# Fitting a helical binder to a DivIVA domain surface

The site on this DivIVA domain-containing protein from Kroppenstedtia posed a problem of mixed chemistry. Nonpolar side chains, which benefit from burial, lay among charged and polar groups, which need new partners when they lose water. A 78-residue minibinder had to accommodate both.

Target sequence: MLTLLDLHNQEFRRAFRGYDCEEVDTYMVQVIESYEIMTRRADWSLEQGVPVTAEGKRLLSPLEIHNQEFKRKFRGYDMDHVNDFLDRVIQSMEQLIQEKDNS

Starting binder: MEEIKGLSPKSRELVKKVLEAFPNFGESDLLDIFRALYALFKENGMSVKDYAKALKALRRILRKYLKKKRKKEGKKNQ

Modelled complex:
């Protein structure tokens, strides 16, 4: 399972054709925000498969991350590198959700 | 420092404040440093773009510092 530090430290290598770096970078902020809450707070729950805080703030779900698309750009981030990391985020979130349901 | 040259003046100020709050940091401080950056940018109403750029700059600064620190420790142990 990924740690919050792993998310903060992740850098993506560049490729000849890749994902728009700015789009990936700003999306990773949302990922970090959701993961911080899911790992550090106890007061979130699932509403229709989506993690939601007690205040009603919707967090990123594994399904949303799986379906996220990025624009292509010359010398952007390596798509396989980004996709592989986001798959690890999805797996970690699914584990947090499963642990939440079993408690 | 070169890592922050691409940041806005306000973002540079905030990154420097975070670094000043953690003198002589080690690996055990890293999460606290990253969380401090987020909190400071949020308090100052900075955009997601500004924060994302600052995070990349900070990450590189922290890696460079820790690499130098590990080199010094390796030389002492020789």

All structures and effects on binding described here came from calculation, not from experiment. Each variant was made from and compared with the template, the best design at that point.

## The Glu11 loop and the neighboring target helices

The mutation p.Arg59Val was predicted to be harmful. On binder helix 3, Arg59 had formed a salt bridge with target Glu11 and hydrogen bonds to the target backbone at His8, Asn9 and Gln10. Valine, short and nonpolar, only grazed His8 and Asn9.

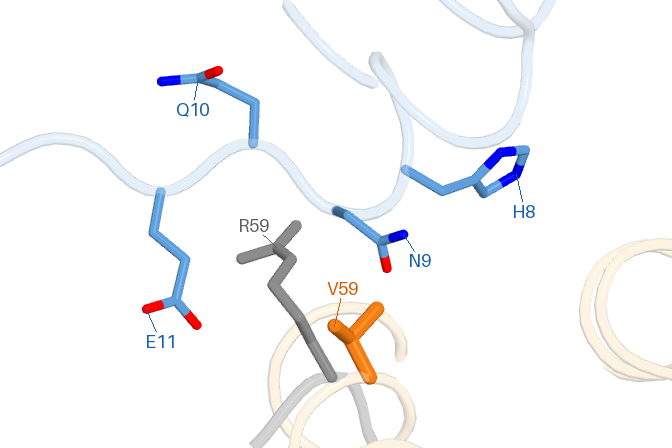
The p.Arg59Val site, with the old side chain gray, the new one orange, and target His8, Asn9, Gln10 and Glu11 blue. Dashes in these pictures mark polar contacts in a single prediction; the discussion ignores those that don't recur across predictions.

One helical turn along, p.Arg63Val was disfavored by the calculation. Arginine had paired with target Glu11 and bonded to the Asn9 backbone, whereas valine found no lasting partner. Binder Arg59 also lost its bond to that backbone.

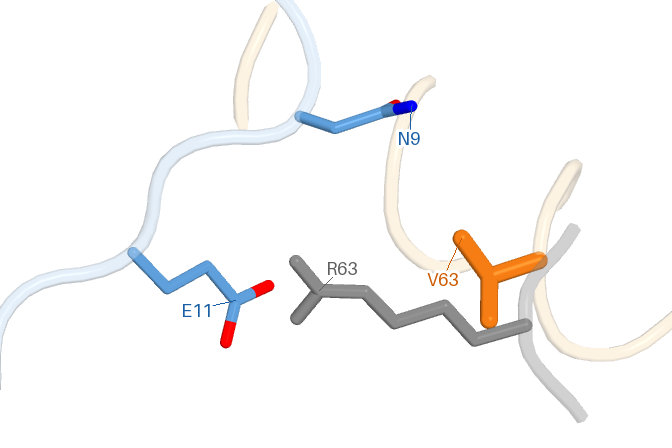
The p.Arg63Val site beside target Asn9 and Glu11.

With p.Arg35Tyr, on binder helix 2, predicted binding was weaker. Tyrosine removed a positive charge near target Arg40, but replaced a salt bridge to target Glu36 with simple packing. Binder Arg59 again lost its bond to target Asn9, so the cause may not have been local.

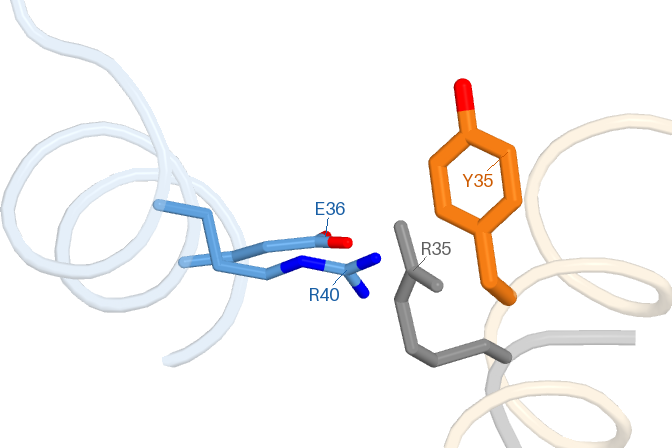
The p.Arg35Tyr site with target Glu36 and Arg40.

The pair p.Phe34Leu + p.Lys49Glu was strongly disfavored. Phenylalanine had rested on target Leu5 and His8, and lysine had paired with target Glu22; the variant could not be placed reliably. A lost ring and repulsion between acids were both plausible causes, but could not be separated.

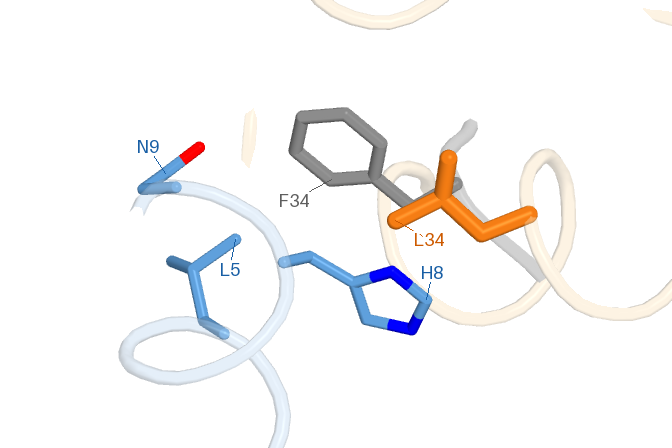
The p.Phe34Leu site with target Leu5, His8 and Asn9.

The mutation p.Arg59Leu was predicted to be very harmful, leaving no dependable model of the complex. Like valine, leucine lacked the charge and hydrogen-bond donors that arginine had offered target Glu11 and the nearby backbone.

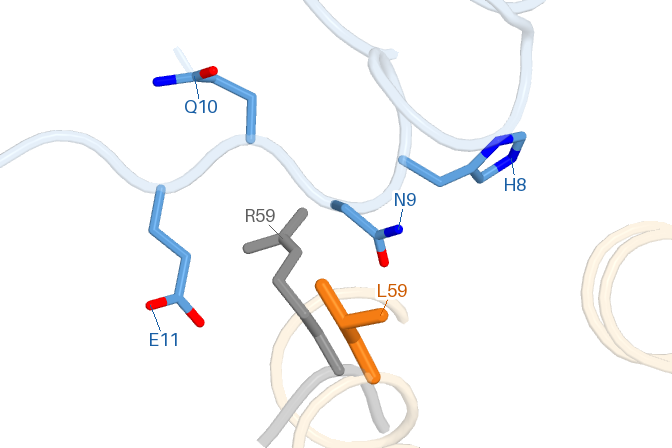
The p.Arg59Leu site beside target His8 through Glu11.

Predicted binding weakened with p.Leu30Ile + p.Arg60Tyr. Isoleucine preserved the contact with target Leu5, but tyrosine gave up a salt bridge to target Glu11. Binder Arg59 also lost its own bridge and its backbone bonds to target Asn9 and Gln10. This suggested trouble at the loop, although neither mutation was tested alone.

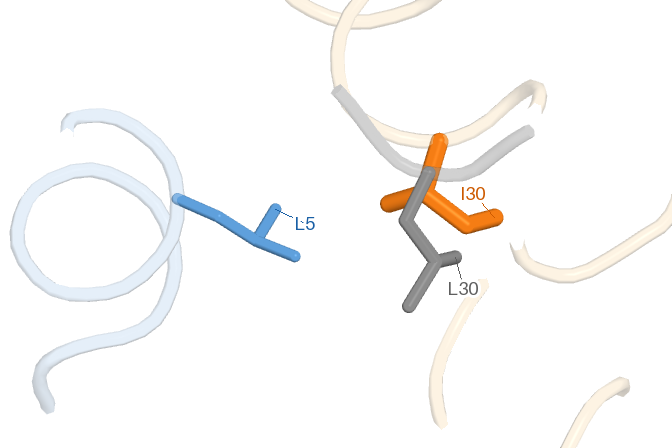
The p.Leu30Ile site against target Leu5.

## Around target His8 and Asn9

The calculation favored p.Phe34Tyr, which became the template. The ring on binder helix 2 still lay against target Leu5 and His8, and now also touched and hydrogen-bonded to Asn9. The added hydroxyl probably supplied a polar partner without sacrificing aromatic packing.

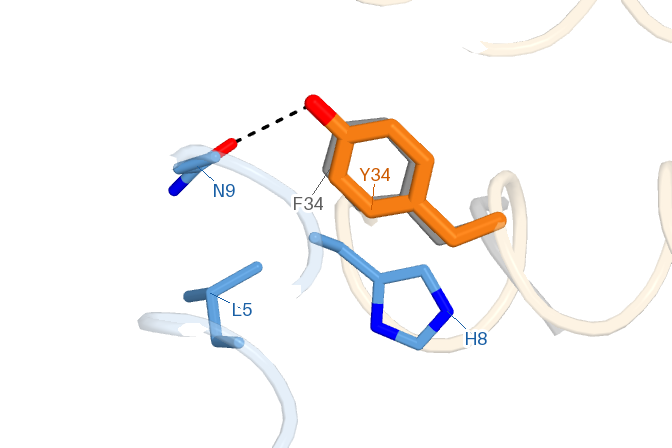
The p.Phe34Tyr site with target Leu5, His8 and Asn9.

With p.Arg59Tyr, predicted binding was much weaker. Tyrosine hydrogen-bonded to target Glu11, but reproduced neither the salt bridge nor the backbone bonds to His8 and Gln10. Binder Arg60 and Arg63 lost polar contacts too. A neutral donor appeared to be a poor substitute for arginine here.

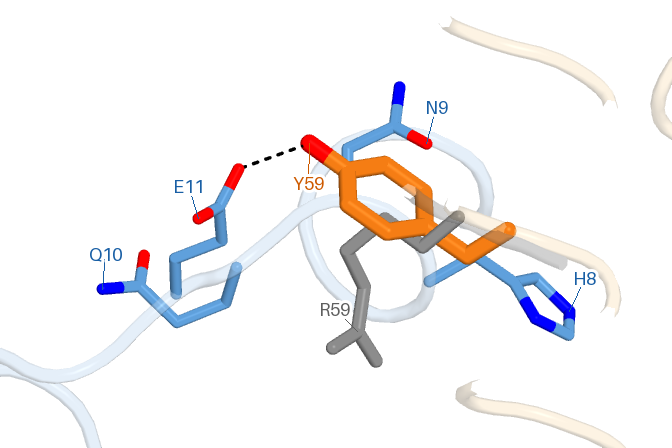
The p.Arg59Tyr site beside target His8 through Glu11.

The mutation p.Tyr34Lys was heavily disfavored, and no reliable bound arrangement emerged. Lysine can donate hydrogen bonds, but its flexible, charged side chain presumably could not replace a flat ring against target Leu5 and His8.

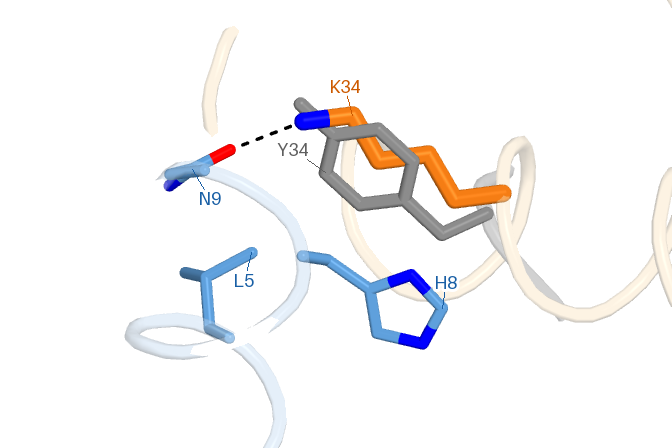
The p.Tyr34Lys site with target Leu5, His8 and Asn9.

On binder helix 3, p.Leu55His was predicted to be helpful and was carried forward. Leucine had only brushed target His8 and Ile32. Histidine both packed against His8 and hydrogen-bonded to it, apparently putting an underused position to work with a compact polar ring.

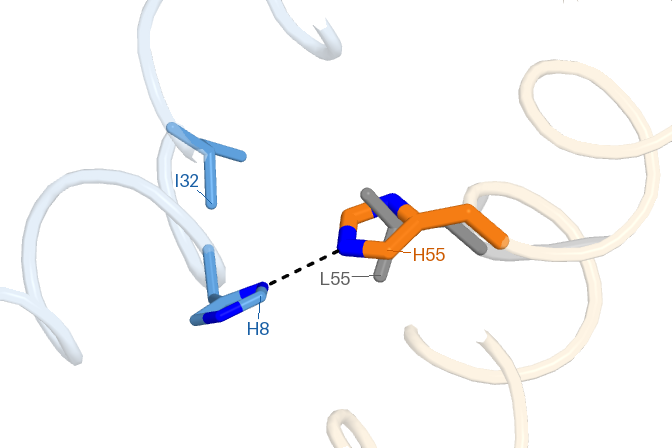
The p.Leu55His site with target His8 and Ile32.

## Across the faces of binder helices 2 and 3

The charge reversal p.Lys56Glu weakened predicted binding. Lysine had formed a salt bridge with target Asp25 and a hydrogen bond with target Tyr77, and glutamate scarcely reached either. Binder Arg60 also lost its bridge to target Glu11. Pairing with Asp25 seemed worth placing a positive charge near target Arg14.

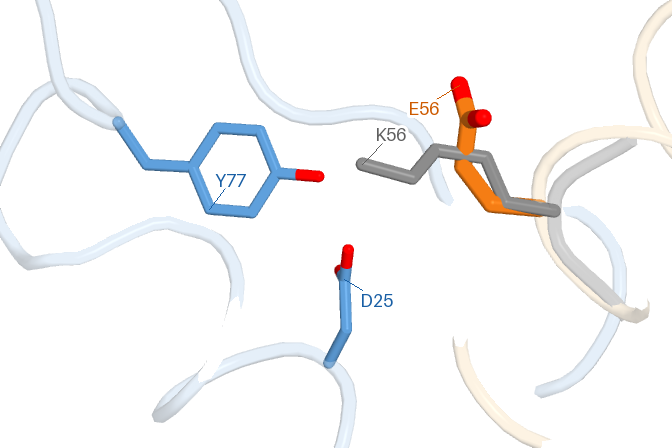
The p.Lys56Glu site with target Asp25 and Tyr77.

Together, p.Tyr34Phe + p.His55Lys were predicted to be very harmful. Phenylalanine lost the hydrogen bond to target Asn9, while lysine retained both packing and bonding to target His8. Undoing the earlier tyrosine gain probably contributed, but the contacts did not explain the size of the drop.

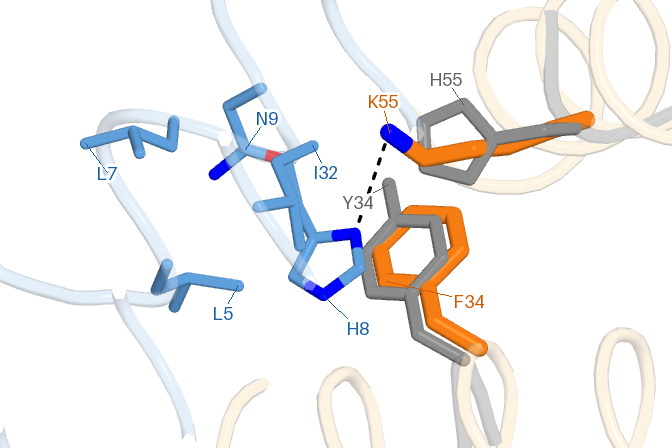
The p.Tyr34Phe + p.His55Lys sites with target Leu5, Leu7, His8, Asn9 and Ile32.

The calculation disfavored p.Leu31Phe + p.Arg60Ala. Phenylalanine kept the contacts with target Leu4 and Leu5 and reached Arg40, but binder Leu30 lost touch with Leu5. Alanine could not maintain the salt bridge to target Glu11. Either change could have been responsible.

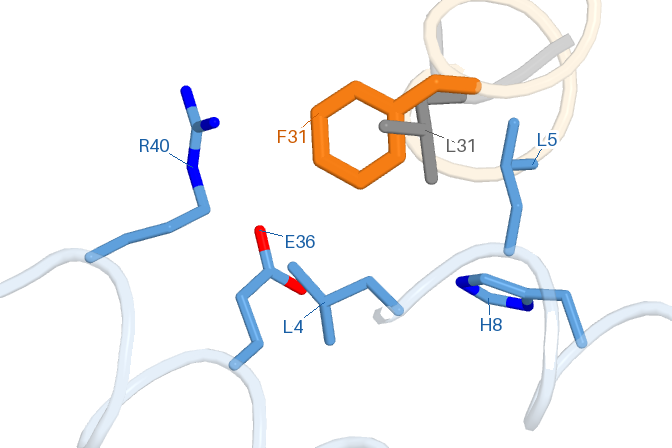
The p.Leu31Phe site with target Leu4, Leu5, His8, Glu36 and Arg40.

Predicted binding was stronger with p.Leu30Gln + p.Val48Leu, and both mutations entered the template. Glutamine stayed against target Leu5 and added a hydrogen bond to Asn9. The longer leucine extended packing from target Thr26 and Val29 to target Gln30. Binder Ala52 and His55 also gained contact with Val29, although binder Arg59 lost its backbone bond to target His8. Each mutation's share of the gain remained unknown.

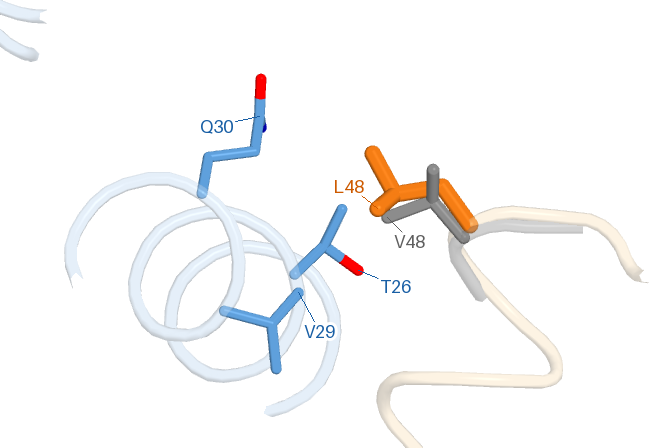
The p.Val48Leu site against target Thr26, Val29 and Gln30.

The variant p.Leu48Pro + p.Ala52Asp was strongly disfavored. Proline, which often disturbs helices, lost the packing on target Thr26, Val29 and Gln30. Aspartate hydrogen-bonded to Thr26, but lost alanine's contact with Val29 and put a negative charge against target Asp25. Poorer packing and repulsion may both have mattered.

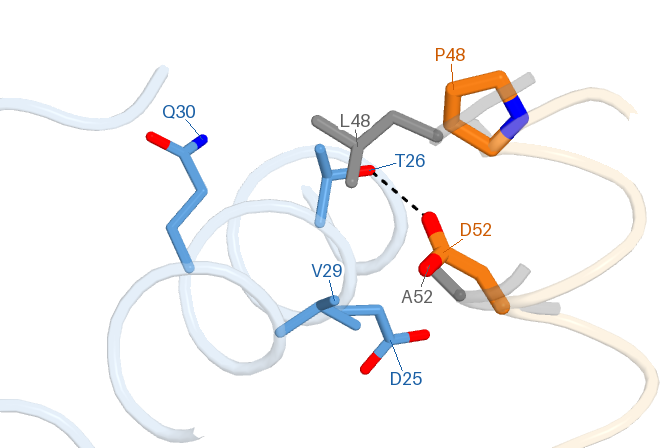
The p.Leu48Pro + p.Ala52Asp sites with target Asp25, Thr26, Val29 and Gln30.

## Target Glu36 and the stretch from Leu5 to Glu11

The pair p.Arg35Ser + p.Glu73Arg was predicted to be harmless but offered no clear gain, so the template stayed. Serine gave up the salt bridge to target Glu36 and the approach to Arg40, while binder position 73 had no stable target contact in either form. Lost attraction and relieved repulsion may have balanced, so the missing bridge alone seemed unlikely to explain the earlier p.Arg35Tyr result.

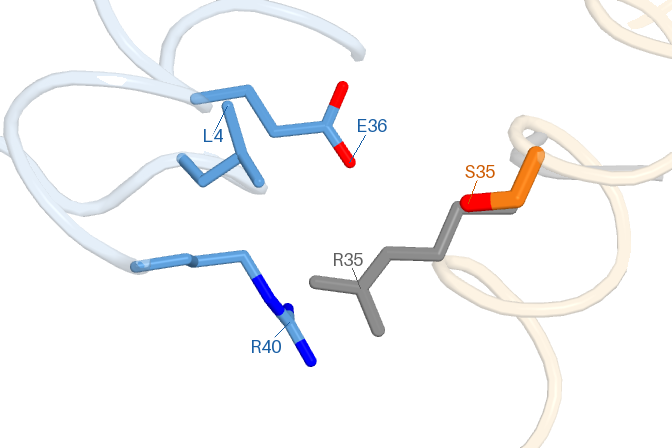
The p.Arg35Ser site with target Leu4, Glu36 and Arg40.

Predicted binding was essentially unchanged by p.Glu20Ala + p.Arg63Lys, which was not adopted. Position 20, on binder helix 1, stayed out of steady contact. Lysine traded arginine's backbone bond to target Asn9 for a salt bridge with Glu11, while binder Arg60 lost its own. Keeping a positive charge may explain why this variant fared better than p.Arg63Val.

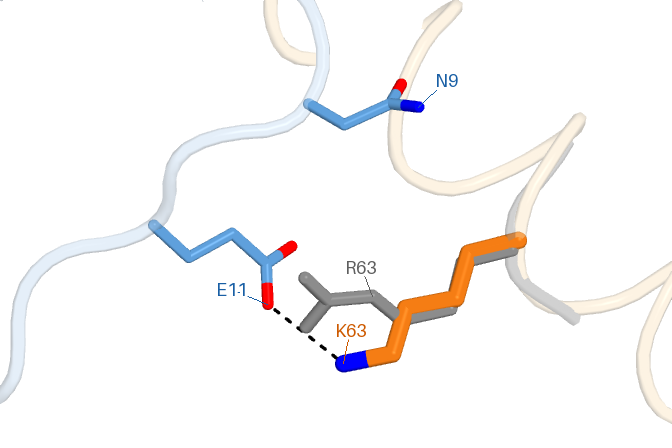
The p.Arg63Lys site beside target Asn9 and Glu11.

Tried on the current template, p.Arg59Tyr was predicted to be harmful. A hydrogen bond again replaced the salt bridge to target Glu11, and binder Ala52 and His55 lost their packing on target Val29. The penalty was milder than before, perhaps because this template's arginine had no backbone bonds to lose.

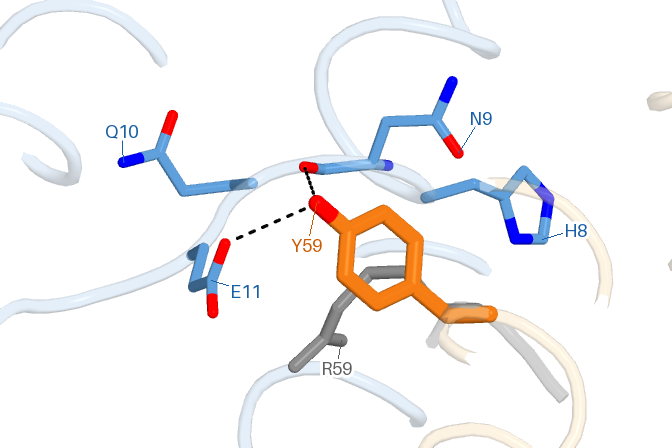
The p.Arg59Tyr site with target His8, Asn9, Gln10 and Glu11.

With p.Tyr34Thr, predicted binding was far weaker. Threonine touched target His8 but lost Leu5 and the hydrogen bond to Asn9; binder Gln30 lost its Asn9 bond as well. A hydroxyl was apparently insufficient without the reach and surface of the ring.

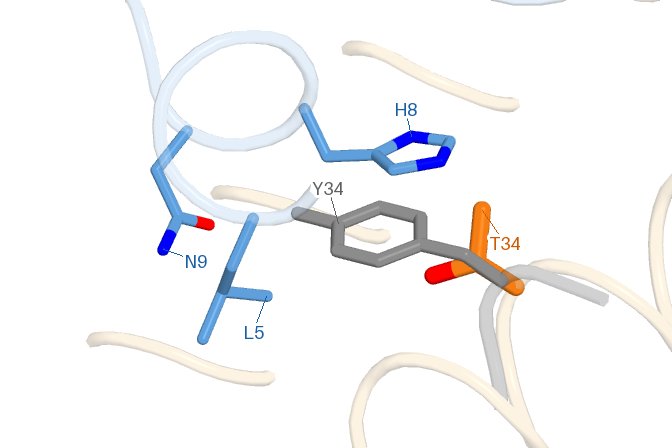
The p.Tyr34Thr site with target Leu5, His8 and Asn9.

## The interface as a whole

The best design carried p.Leu30Gln + p.Phe34Tyr + p.Val48Leu + p.Leu55His. Its predicted binding was far stronger than that of the starting binder, and its interface was modelled with confidence.

Final binder: MEEIKGLSPKSRELVKKVLEAFPNFGESDQLDIYRALYALFKENGMSLKDYAKAHKALRRILRKYLKKKRKKEGKKNQ

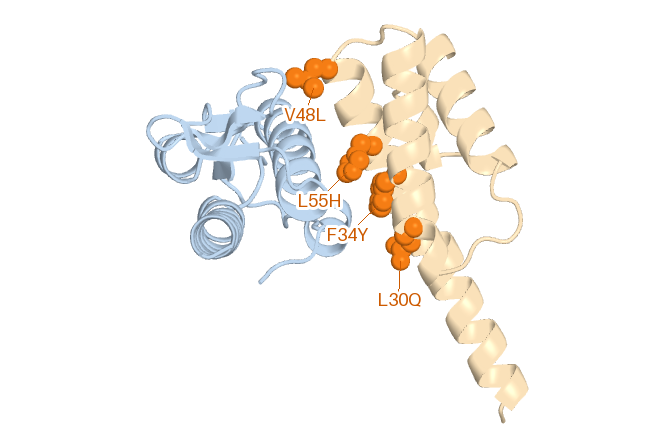
The final complex, with the target pale blue, the binder pale orange, and side chains that differ from the start as orange spheres.

Around target Leu5, His8 and Asn9, the predictions favored side chains that both packed and hydrogen-bonded: tyrosine at binder position 34, histidine at 55 and, on evidence from a paired change, glutamine at 30. Nonpolar contacts flanked them, with binder Leu31 on target Leu4 and Leu5, and binder Leu48, Tyr51 and the small Ala52 around target Val29.

Opposite the target's acids, the predictions favored positive charge: binder Lys56 for Asp25, and Arg59 for Glu11, supported by arginine or lysine at 63 and probably Arg60. Binder Arg35 appeared dispensable, though tyrosine there was disfavored. The calculations argued against removing the ring at 34, placing neutral side chains at 59 or reversing the charge at 56. Less certainly, because they appeared only in pairs, they also argued against proline at 48, acids at 49 or 52, and lysine at 55.